# A nanobody against a CENP-V/GFA domain-containing protein

The target was a CENP-V/GFA domain-containing protein from Sphingomonadales.

Target sequence: MTTEHKEGGCLCGKVRYSVAWPPLTIVTCACANCQRHSGGAVSVIAVSKREDLDLRGDLRSYTDKGHTGGDVYREFCPNCGSAVITDTPTARANEIIFIKAGTLDETRDLEPSAHCWTGEGQKWMVYPEGAPTMIQQEDF

Starting nanobody, numbered sequentially along the chain: QVQLQESGGGLVQAGGSLRLSCAVSGIFSDFDSTYWYRQAPGKQRELVAIIYKDGSTKYADSAKGRFTISRDNTKNTVYLQMDNLKPEDTAVYYCNALLGFLPYWGQGTQVTVSS

Co-folded model of the target and the binder:
């Protein structure tokens, strides 16, 4: 079977990557940290096996704390500021990685399968039907 | 609400077999990627096996050739078949699943392997 790949990178082009497609899942996150990190209403996140990502160029990492208090490594291009990768110790142990899917060269066909942290989302947001929404991690 | 419940642990003699189950319930309509971890007394929690959403698997070196992870999508259940058990496999076994980057853990099931 032929494995499809998609290409992406930062705004300035100094960071480029290729990733096997499809990823394990595509989700959105509307938590306040994702809004602040992206400068937008949500982050669209492709969850991929770590071995499926081939990235070239240098990213700088900011170590943040997640909602559970664990480390979150927010990786961005130091030249143009594009957020490209989010990583965590659990993702490393599980051999997965989080790609900010807005950095893909083609984004129009992205279809998230779940929407996370919608309770922190901007009130004007309307989510497509047919995918689960989670107000927060402890949703009922 | 996502809930994970492990079962199938118990006491077994060395060389024996056990099958652990991790039942996933809640708002998921599809089976997510699932991970088995274990923690022996006084030790750090360690990864044992992975089954990814696409069906591919990986194993820790200590588990290769003896343990098999599998999935039944009709029951939303992931299994860990453990064969040729050794006393050093004694631990509490936990299943872990991620929704995106949000981890969910079960409460664990005890496996005790007597010599």
């Amino acid at each position: 079977m032929t494995t499809e790949h998609k290409e992406g990178g930062c705004l300035c082009g100094k960071v480029r990557y290729s990733v096997a497609w499809p990823p394990l899942t595509i989700v959105t996150c509307a938590c306040a940290n994702c809004q602040r990190h992206s400068g937008g209403a949500v982050s669209v996140i492709a969850v991929s096996k770590r071995e499926d990502l081939d990235l070239r160029g240098d990213l700088r990492s900011y170590t943040d704390k997640g909602h559970t208090g664990g480390d979150v490594y927010r990786e961005f291009c130091p030249n143009c500021g594009s957020a490209v990768i989010t990583d965590t110790p659990t993702a490393r142990a599980n051999e997965i990685i989080f790609i900010k899917a807005g950095t893909l060269d083609e984004t129009r066909d992205l279809e998230p399968s779940a929407h996370c942290w919608t309770g922190e989302g901007q009130k004007w947001m309307v989510y497509p039907e047919g995918a689960p929404t989670m107000i927060q991690q402890e949703d009922f | 609400q996502v809930q994970l419940q492990e079962s199938g642990g118990g006491l077994v003699q060395a060389g024996g077999s056990l099958r652990l189950s991790c039942a996933v319930s809640g708002i998921f309509s599809d089976f997510d990627s699932t991970y088995w971890y274990r923690q022996a007394p006084g030790k750090q929690r360690e990864l044992v096996a992975i089954i990814y959403k696409d069906g591919s698997t990986k194993y820790a070196d200590s588990a290769k050739g003896r343990f098999t992870i599998s999935r039944d999508n009709t029951k939303n259940t992931v299994y860990l078949q453990m064969d040729n058990l050794k006393p050093e496999d004694t631990a509490v076994y936990y299943c872990n699943a991620l929704l995106g980057f949000l981890p969910y853990w079960g409460q664990g099931t005890q496996v005790t392997v007597s010599s």

All structures and outcomes here were computed rather than measured.

## CDR2 and CDR3 on the target's strands

Against the target, the Lys53Glu/Leu99Thr mutant was predicted to perform far worse than the starting design, which remained the current lead. Lys53 in CDR2 had rested against target Leu24, and Leu99 in CDR3 against target Met134. The mutant could not be placed reliably, so I can only infer that reversing a charge, shrinking a hydrophobic side chain, or both, undermined those contacts.

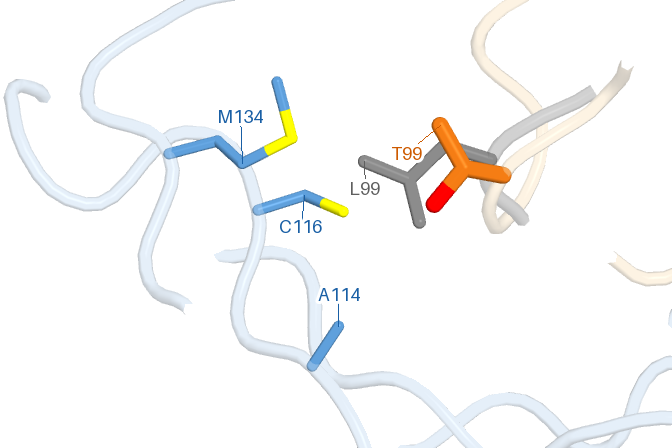
Leu99Thr overlaid on the earlier pose near target Ala114, Cys116 and Met134, with the old side chain gray, the new one orange and target residues blue. Each close-up shows one of several predicted models, with close polar atoms joined by dashes; a bond that most other predictions lack is treated as absent in the text.

For Asp54Tyr/Phe101Met/Tyr104Asp, the computed outcome against the current lead was strongly negative. Binder Asp54 had formed a salt bridge with target Lys49. In CDR3, Phe101 had covered target Cys29, Ile45 and Phe98, while Tyr104 met target Gln137. No dependable pose emerged, and losing the acid or either CDR3 ring could have been responsible.

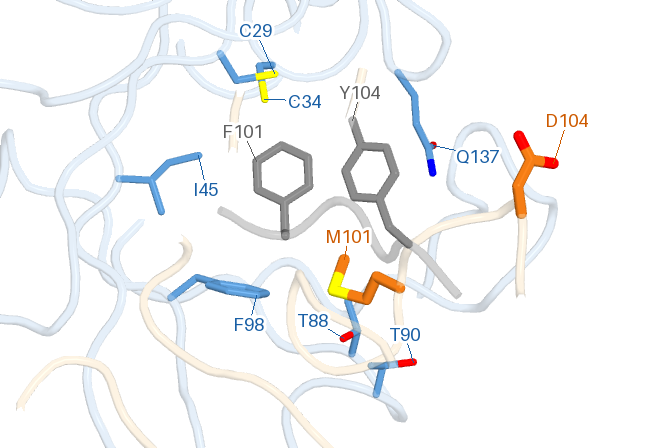
Phe101Met and Tyr104Asp overlaid on the earlier pose, with target Cys29, Ile45, Phe98 and Gln137.

Swapped into the current lead, Asp54Ser/Ser56Tyr severely impaired predicted binding. Both original CDR2 residues had engaged target Lys49, one by a salt bridge and the other by a hydrogen bond. The new geometry was uncertain, but the lysine had probably lost a well-matched polar site.

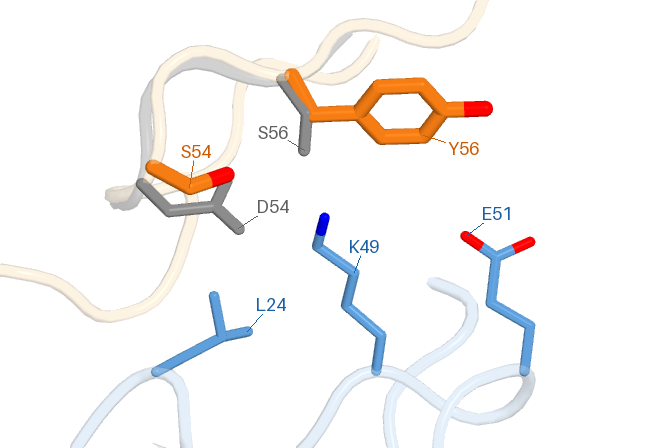
Asp54Ser and Ser56Tyr overlaid on the earlier pose, beside target Leu24, Lys49 and Glu51.

Following Lys53Ser/Gly100Leu/Phe101Leu, the modelled complex was less stable than the current lead's. Binder Gly100 had only grazed the surface, whereas Leu100 reached target Ala114, Cys116 and Met134. Binder Leu101 kept target Ile45 and Phe98 and exchanged Cys29 for Val27, but binder Ser53 nearly let go of target Leu24. The shorter side chains at 53 and 101 may have cost more than the added packing returned.

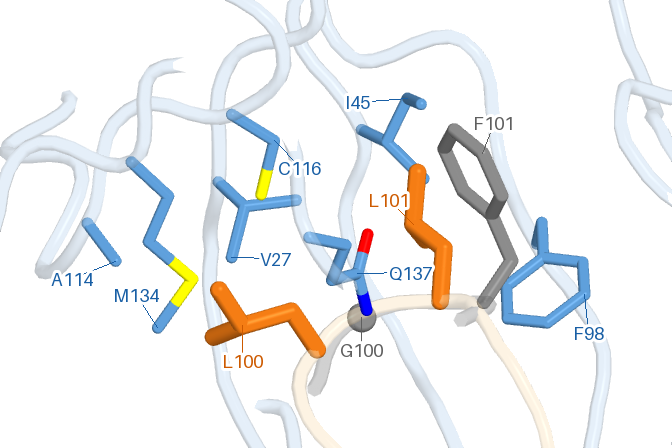
Gly100Leu and Phe101Leu among target Val27, Ile45, Phe98, Ala114, Cys116 and Met134.

With Tyr52Trp/Asn96Ala/Leu99Ala, predicted affinity fell far below that of the current lead. Tyr52 in CDR2 had lain against target Leu24, Lys49 and Ile96 and hydrogen-bonded to the backbone of target Asn94, a loop-adjacent helix residue that binder Asn96 also bonded to. Tryptophan lacks the tyrosine hydroxyl, and the alanines removed an amide and a hydrophobic contact. Without a trustworthy pose, I could not separate these effects.

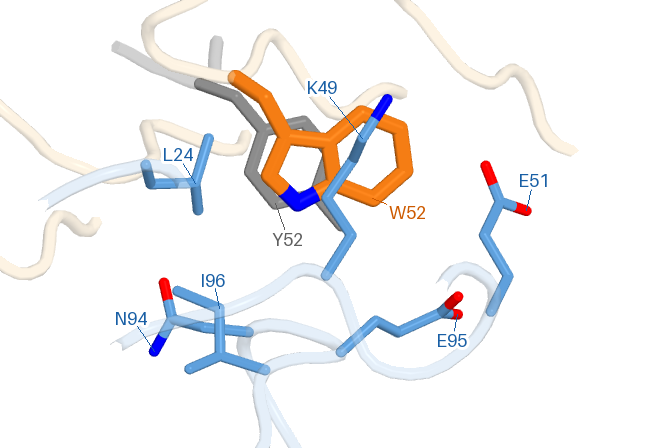
Tyr52Trp with target Leu24, Lys49, Asn94 and Ile96.

Ser33Pro/Asp54Glu was predicted to bind much more loosely than the current lead, and its placement was unresolved. Ser33 in CDR1 had only brushed target Leu24, but proline could have distorted the backbone there. Glutamate preserved the charge facing target Lys49, although its extra methylene may have spoiled the salt bridge's geometry.

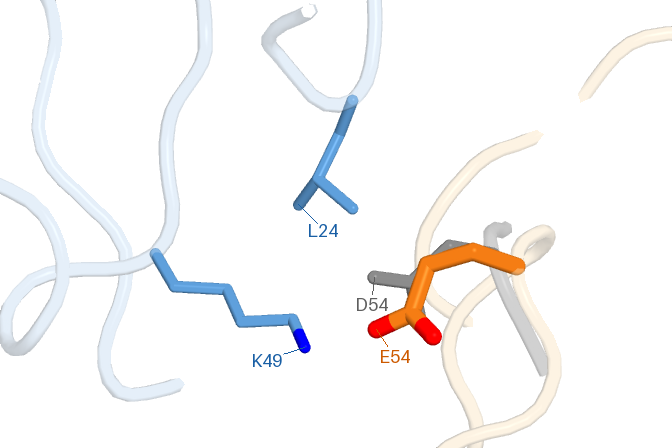
Asp54Glu overlaid on the earlier pose, next to target Leu24 and Lys49.

The Tyr52Gly/Ser56Lys/Gly100Glu mutant performed far worse than the current lead in the prediction, with no convincing binding mode. It deleted the binder's Tyr52 ring and put a positive charge where Ser56 had bonded to target Lys49. It also introduced an acid near target Val27, Val47 and Phe98, where burying a charge would presumably be costly.

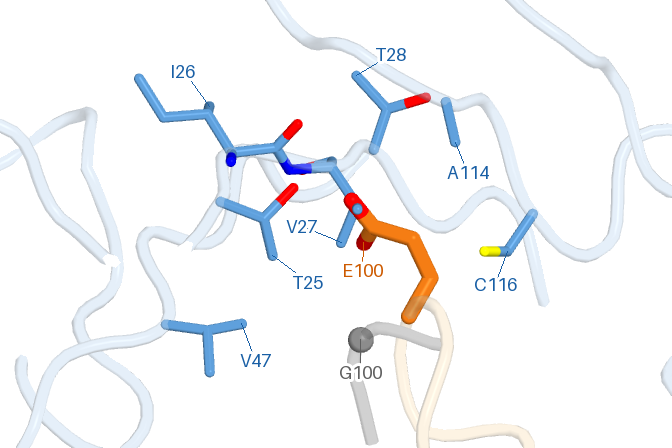
Gly100Glu overlaid on the earlier pose, near target Thr25, Val27, Val47 and Ala114.

For Gly100Leu/Leu102Trp, the computed outcome was positive for binding, and this mutant became the current lead. Where glycine had offered almost nothing, binder Leu100 now lay against target Val27, Cys29, Ile45 and Phe98, taking over the Cys29 contact from binder Phe101. Binder Trp102 kept target Trp117 and traded Cys116 and Gln137 for Phe140. Fuller coverage of hydrophobic surface probably helped, though neither mutation was tested alone.

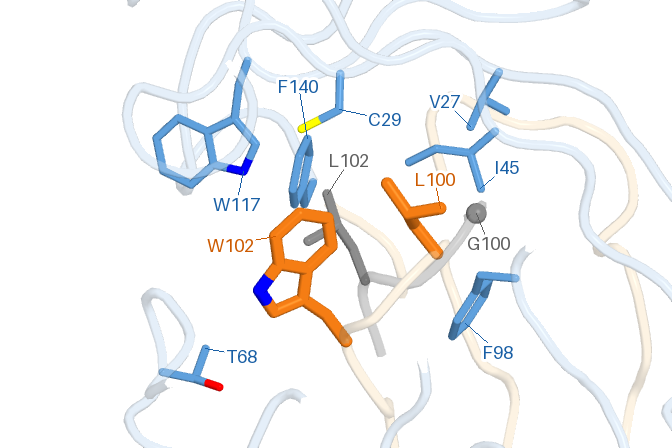
Gly100Leu and Leu102Trp with target Val27, Cys29, Ile45, Phe98, Trp117 and Phe140.

## Around target Lys49

Introducing Ile50Phe/Tyr52Ile/Leu100Ile into the new lead greatly weakened predicted binding and left the pose uncertain. Ile50 in CDR2 had only skimmed target Asn94 and Glu95, so phenylalanine added bulk at a marginal contact. The beta-branched isoleucines may also have fitted poorly where binder Tyr52 and Leu100 had settled onto the target's strands.

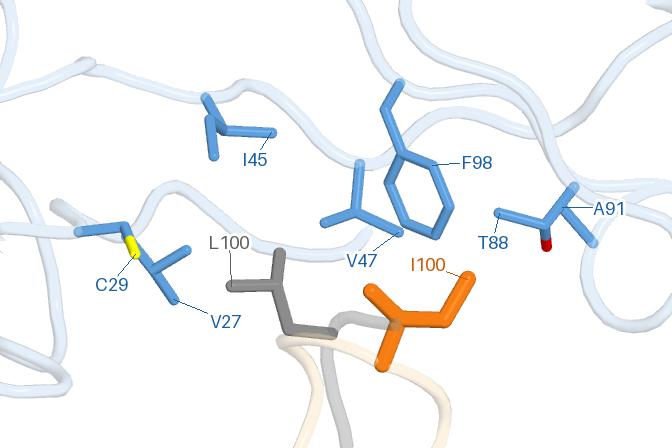
Leu100Ile among target Val27, Cys29, Ile45 and Phe98.

Following Phe31Ile/Ser56Gln, the modelled complex was more stable, and both mutations were carried forward. Binder Gln56 preserved the hydrogen bond to target Lys49 and also packed against it, plausibly because glutamine is longer than serine yet still polar. Position 31 in CDR1 had no persistent target contact before or after, so the contacts do not explain any contribution it made. Meanwhile, binder Leu100 exchanged target Phe98 for Cys116.

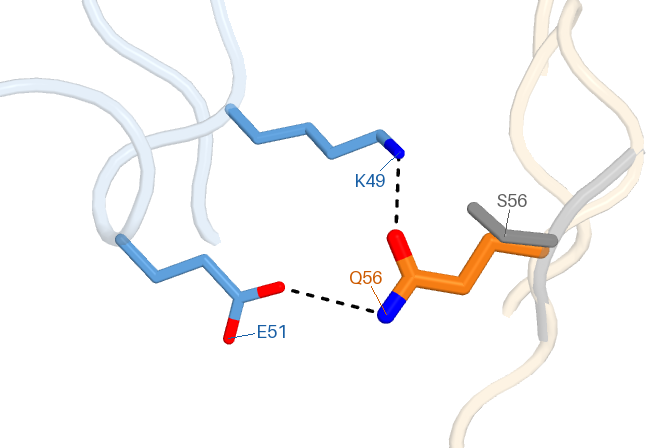
Ser56Gln beside target Lys49 and Glu51.

With Ile50Leu/Asp54Ser, expected affinity dropped sharply relative to the current lead. No reliable complex was obtained. Binder Ile50 had hardly engaged the target, whereas Asp54 had touched target Leu24 and paired with Lys49. I suspect the missing carboxylate, since every mutant that replaced Asp54 fared badly, although always alongside other mutations.

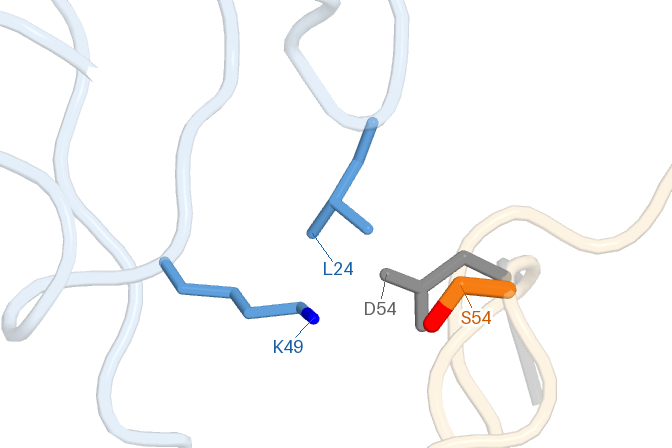
Asp54Ser overlaid on the earlier pose, with target Leu24 and Lys49.

Tyr52Gly/Leu99Tyr was predicted to hold the target far more loosely than the current lead did. Glycine removed a side chain that had contacted target Leu24, Lys49 and Ile96 and bonded to the backbone of Asn94 and Glu95. Binder Leu99, by then against target Phe140, gave way to a bulkier ring. The new contacts could not be established, but losing Tyr52 seemed the likelier problem.

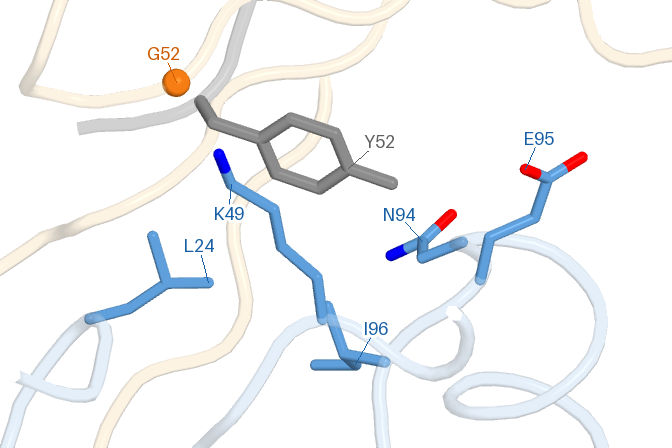
Tyr52Gly overlaid on the earlier pose, with target Leu24, Lys49, Asn94, Glu95 and Ile96.

## CDR1, CDR3 and the surface around target Asn94

The Phe28Tyr/Leu98Phe mutant was computed to perform far worse than the current lead. In CDR1, Tyr28 reached target Met134, where phenylalanine had made no lasting contact. In CDR3, the new ring at 98 kept target Thr90 and Ile96 and added the target's own Phe98. However, the nanobody shifted, and binder Tyr52, Leu99 and Leu100 lost target Ile96, Phe140 and Cys116, respectively. New contacts, including backbone hydrogen bonds elsewhere, apparently did not compensate.

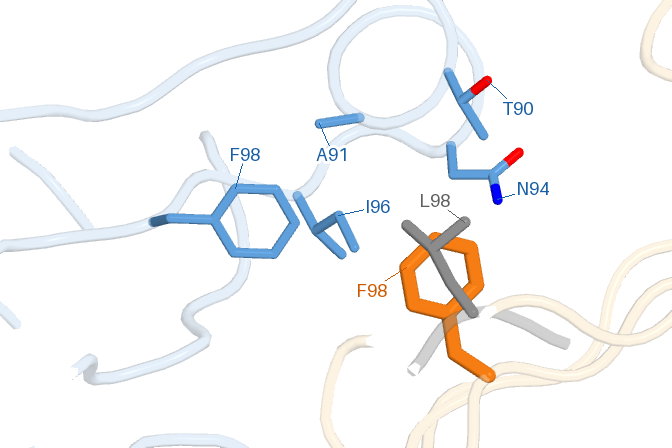
Leu98Phe against target Thr90, Ile96 and Phe98.

For Asp32Ile/Ser33Ala/Phe101Leu, the computed effect on binding was favorable, making it the current lead. Binder Asp32 had lacked a steady partner, but Ile32 nestled against target Leu24, Thr25 and Val47, while binder Ala33 made no regular contact. Binder Leu101 retained target Ile45 and Phe98, left Thr86, and gained Val27 and Phe140.

The pose moved here too. Binder Tyr35, Tyr37 and Lys53 gained hydrogen bonds to the target backbone at Asn94, Ala93 and Leu24, respectively, while binder Tyr52 and Leu98 each gave up some contact. Replacing an acid beside a largely hydrophobic patch is an attractive explanation, but the three mutations share the credit.

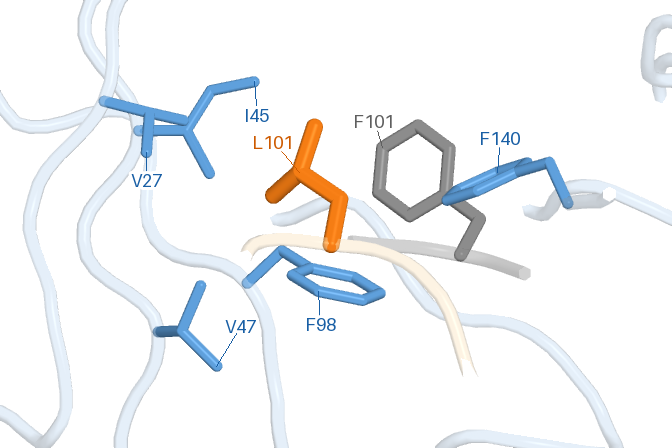
Phe101Leu with the old binder overlaid on the new pose, among target Val27, Ile45, Phe98 and Phe140.

Placed in that lead, Tyr35Ser/Tyr52Leu impaired predicted binding. Tyr35 in CDR1 had pressed against target Asn94 and bonded to its backbone, whereas serine scarcely reached it. Binder Leu52 kept target Lys49 but lost Leu24, and framework Tyr37 lost its hydrogen bonds to target Ala93 and Asn94. The smaller side chains seemed unable to sustain this network.

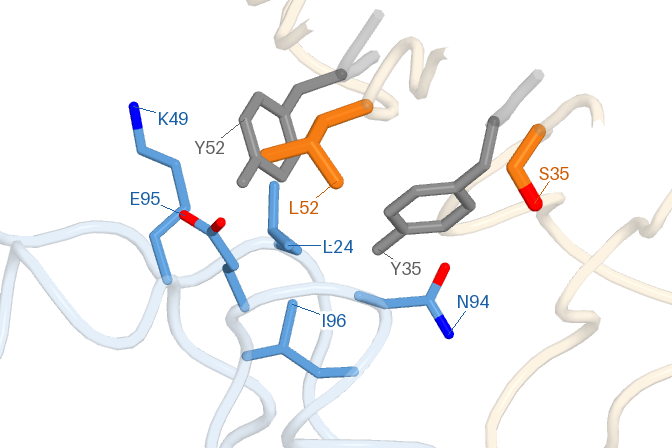
Tyr35Ser and Tyr52Leu with target Leu24, Lys49 and Asn94.

Following Tyr35His/Pro103Tyr, the complex was predicted to be less stable, so the current lead stood. Binder His35 still hydrogen-bonded to target Asn94, though no longer to its backbone. Tyr103 in CDR3 kept proline's contact with target Thr90 and added Asn94. Binder Tyr37 lost its bond to target Ala93, and binder Ile50 left target Glu95. Those losses, or a looser CDR3 without proline, may explain the decline.

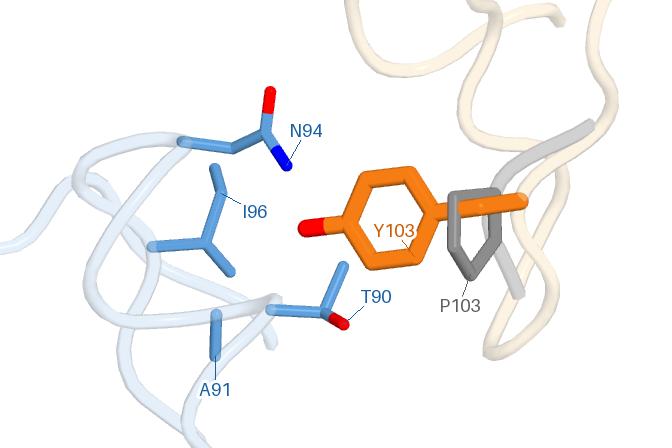
Pro103Tyr near target Thr90, Ala91, Asn94 and Ile96.

## The whole interface

The best design combined Phe31Ile/Asp32Ile/Ser33Ala/Ser56Gln/Gly100Leu/Phe101Leu/Leu102Trp. It was predicted to bind far better than the starting nanobody, with a confidently modelled interface.

Final sequence: QVQLQESGGGLVQAGGSLRLSCAVSGIFSDIIATYWYRQAPGKQRELVAIIYKDGQTKYADSAKGRFTISRDNTKNTVYLQMDNLKPEDTAVYYCNALLLLWPYWGQGTQVTVSS

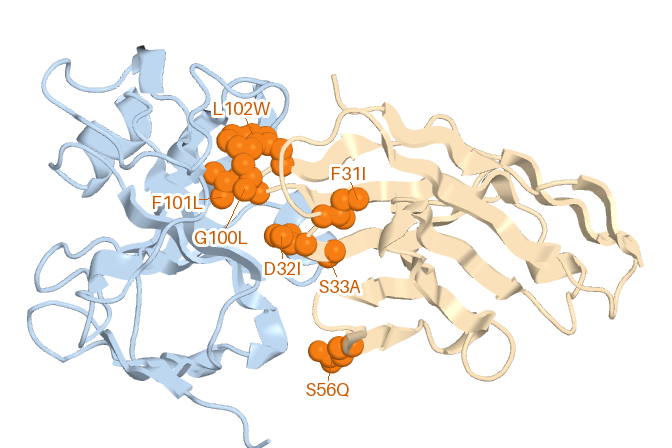
The final complex, with the target pale blue, the binder pale orange and side chains that differ from the start as orange spheres.

The predictions favored hydrophobic coverage of the target's strands and nearby loops. Binder Ile32 covered target Leu24, Thr25 and Val47, and binder Leu100 ended against target Val27, Ala114 and Met134. Binder Leu101 met target Val27, Ile45, Phe98 and Phe140, while the large ring of binder Trp102 met target Cys116, Gln137 and Phe140.

They also favored two polar anchors. In one, binder Asp54 and Gln56 offered a short acid and a neutral amide to target Lys49, flanked by binder Tyr52 and by binder Lys58, which paired with target Glu51 and Glu95. In the other, binder Tyr35, Tyr37 and Asn96 hydrogen-bonded to target Asn94.

Mutants were disfavored when they replaced binder Tyr35, Tyr52, Lys53, Asp54 or Leu99, enlarged Leu98, or put a charge at 56 or 100. Because mutations always came in combination, each of these preferences is an inference. Taken together, the predictions favored keeping both polar anchors intact and adding hydrophobic side chains where the binder had barely reached the target.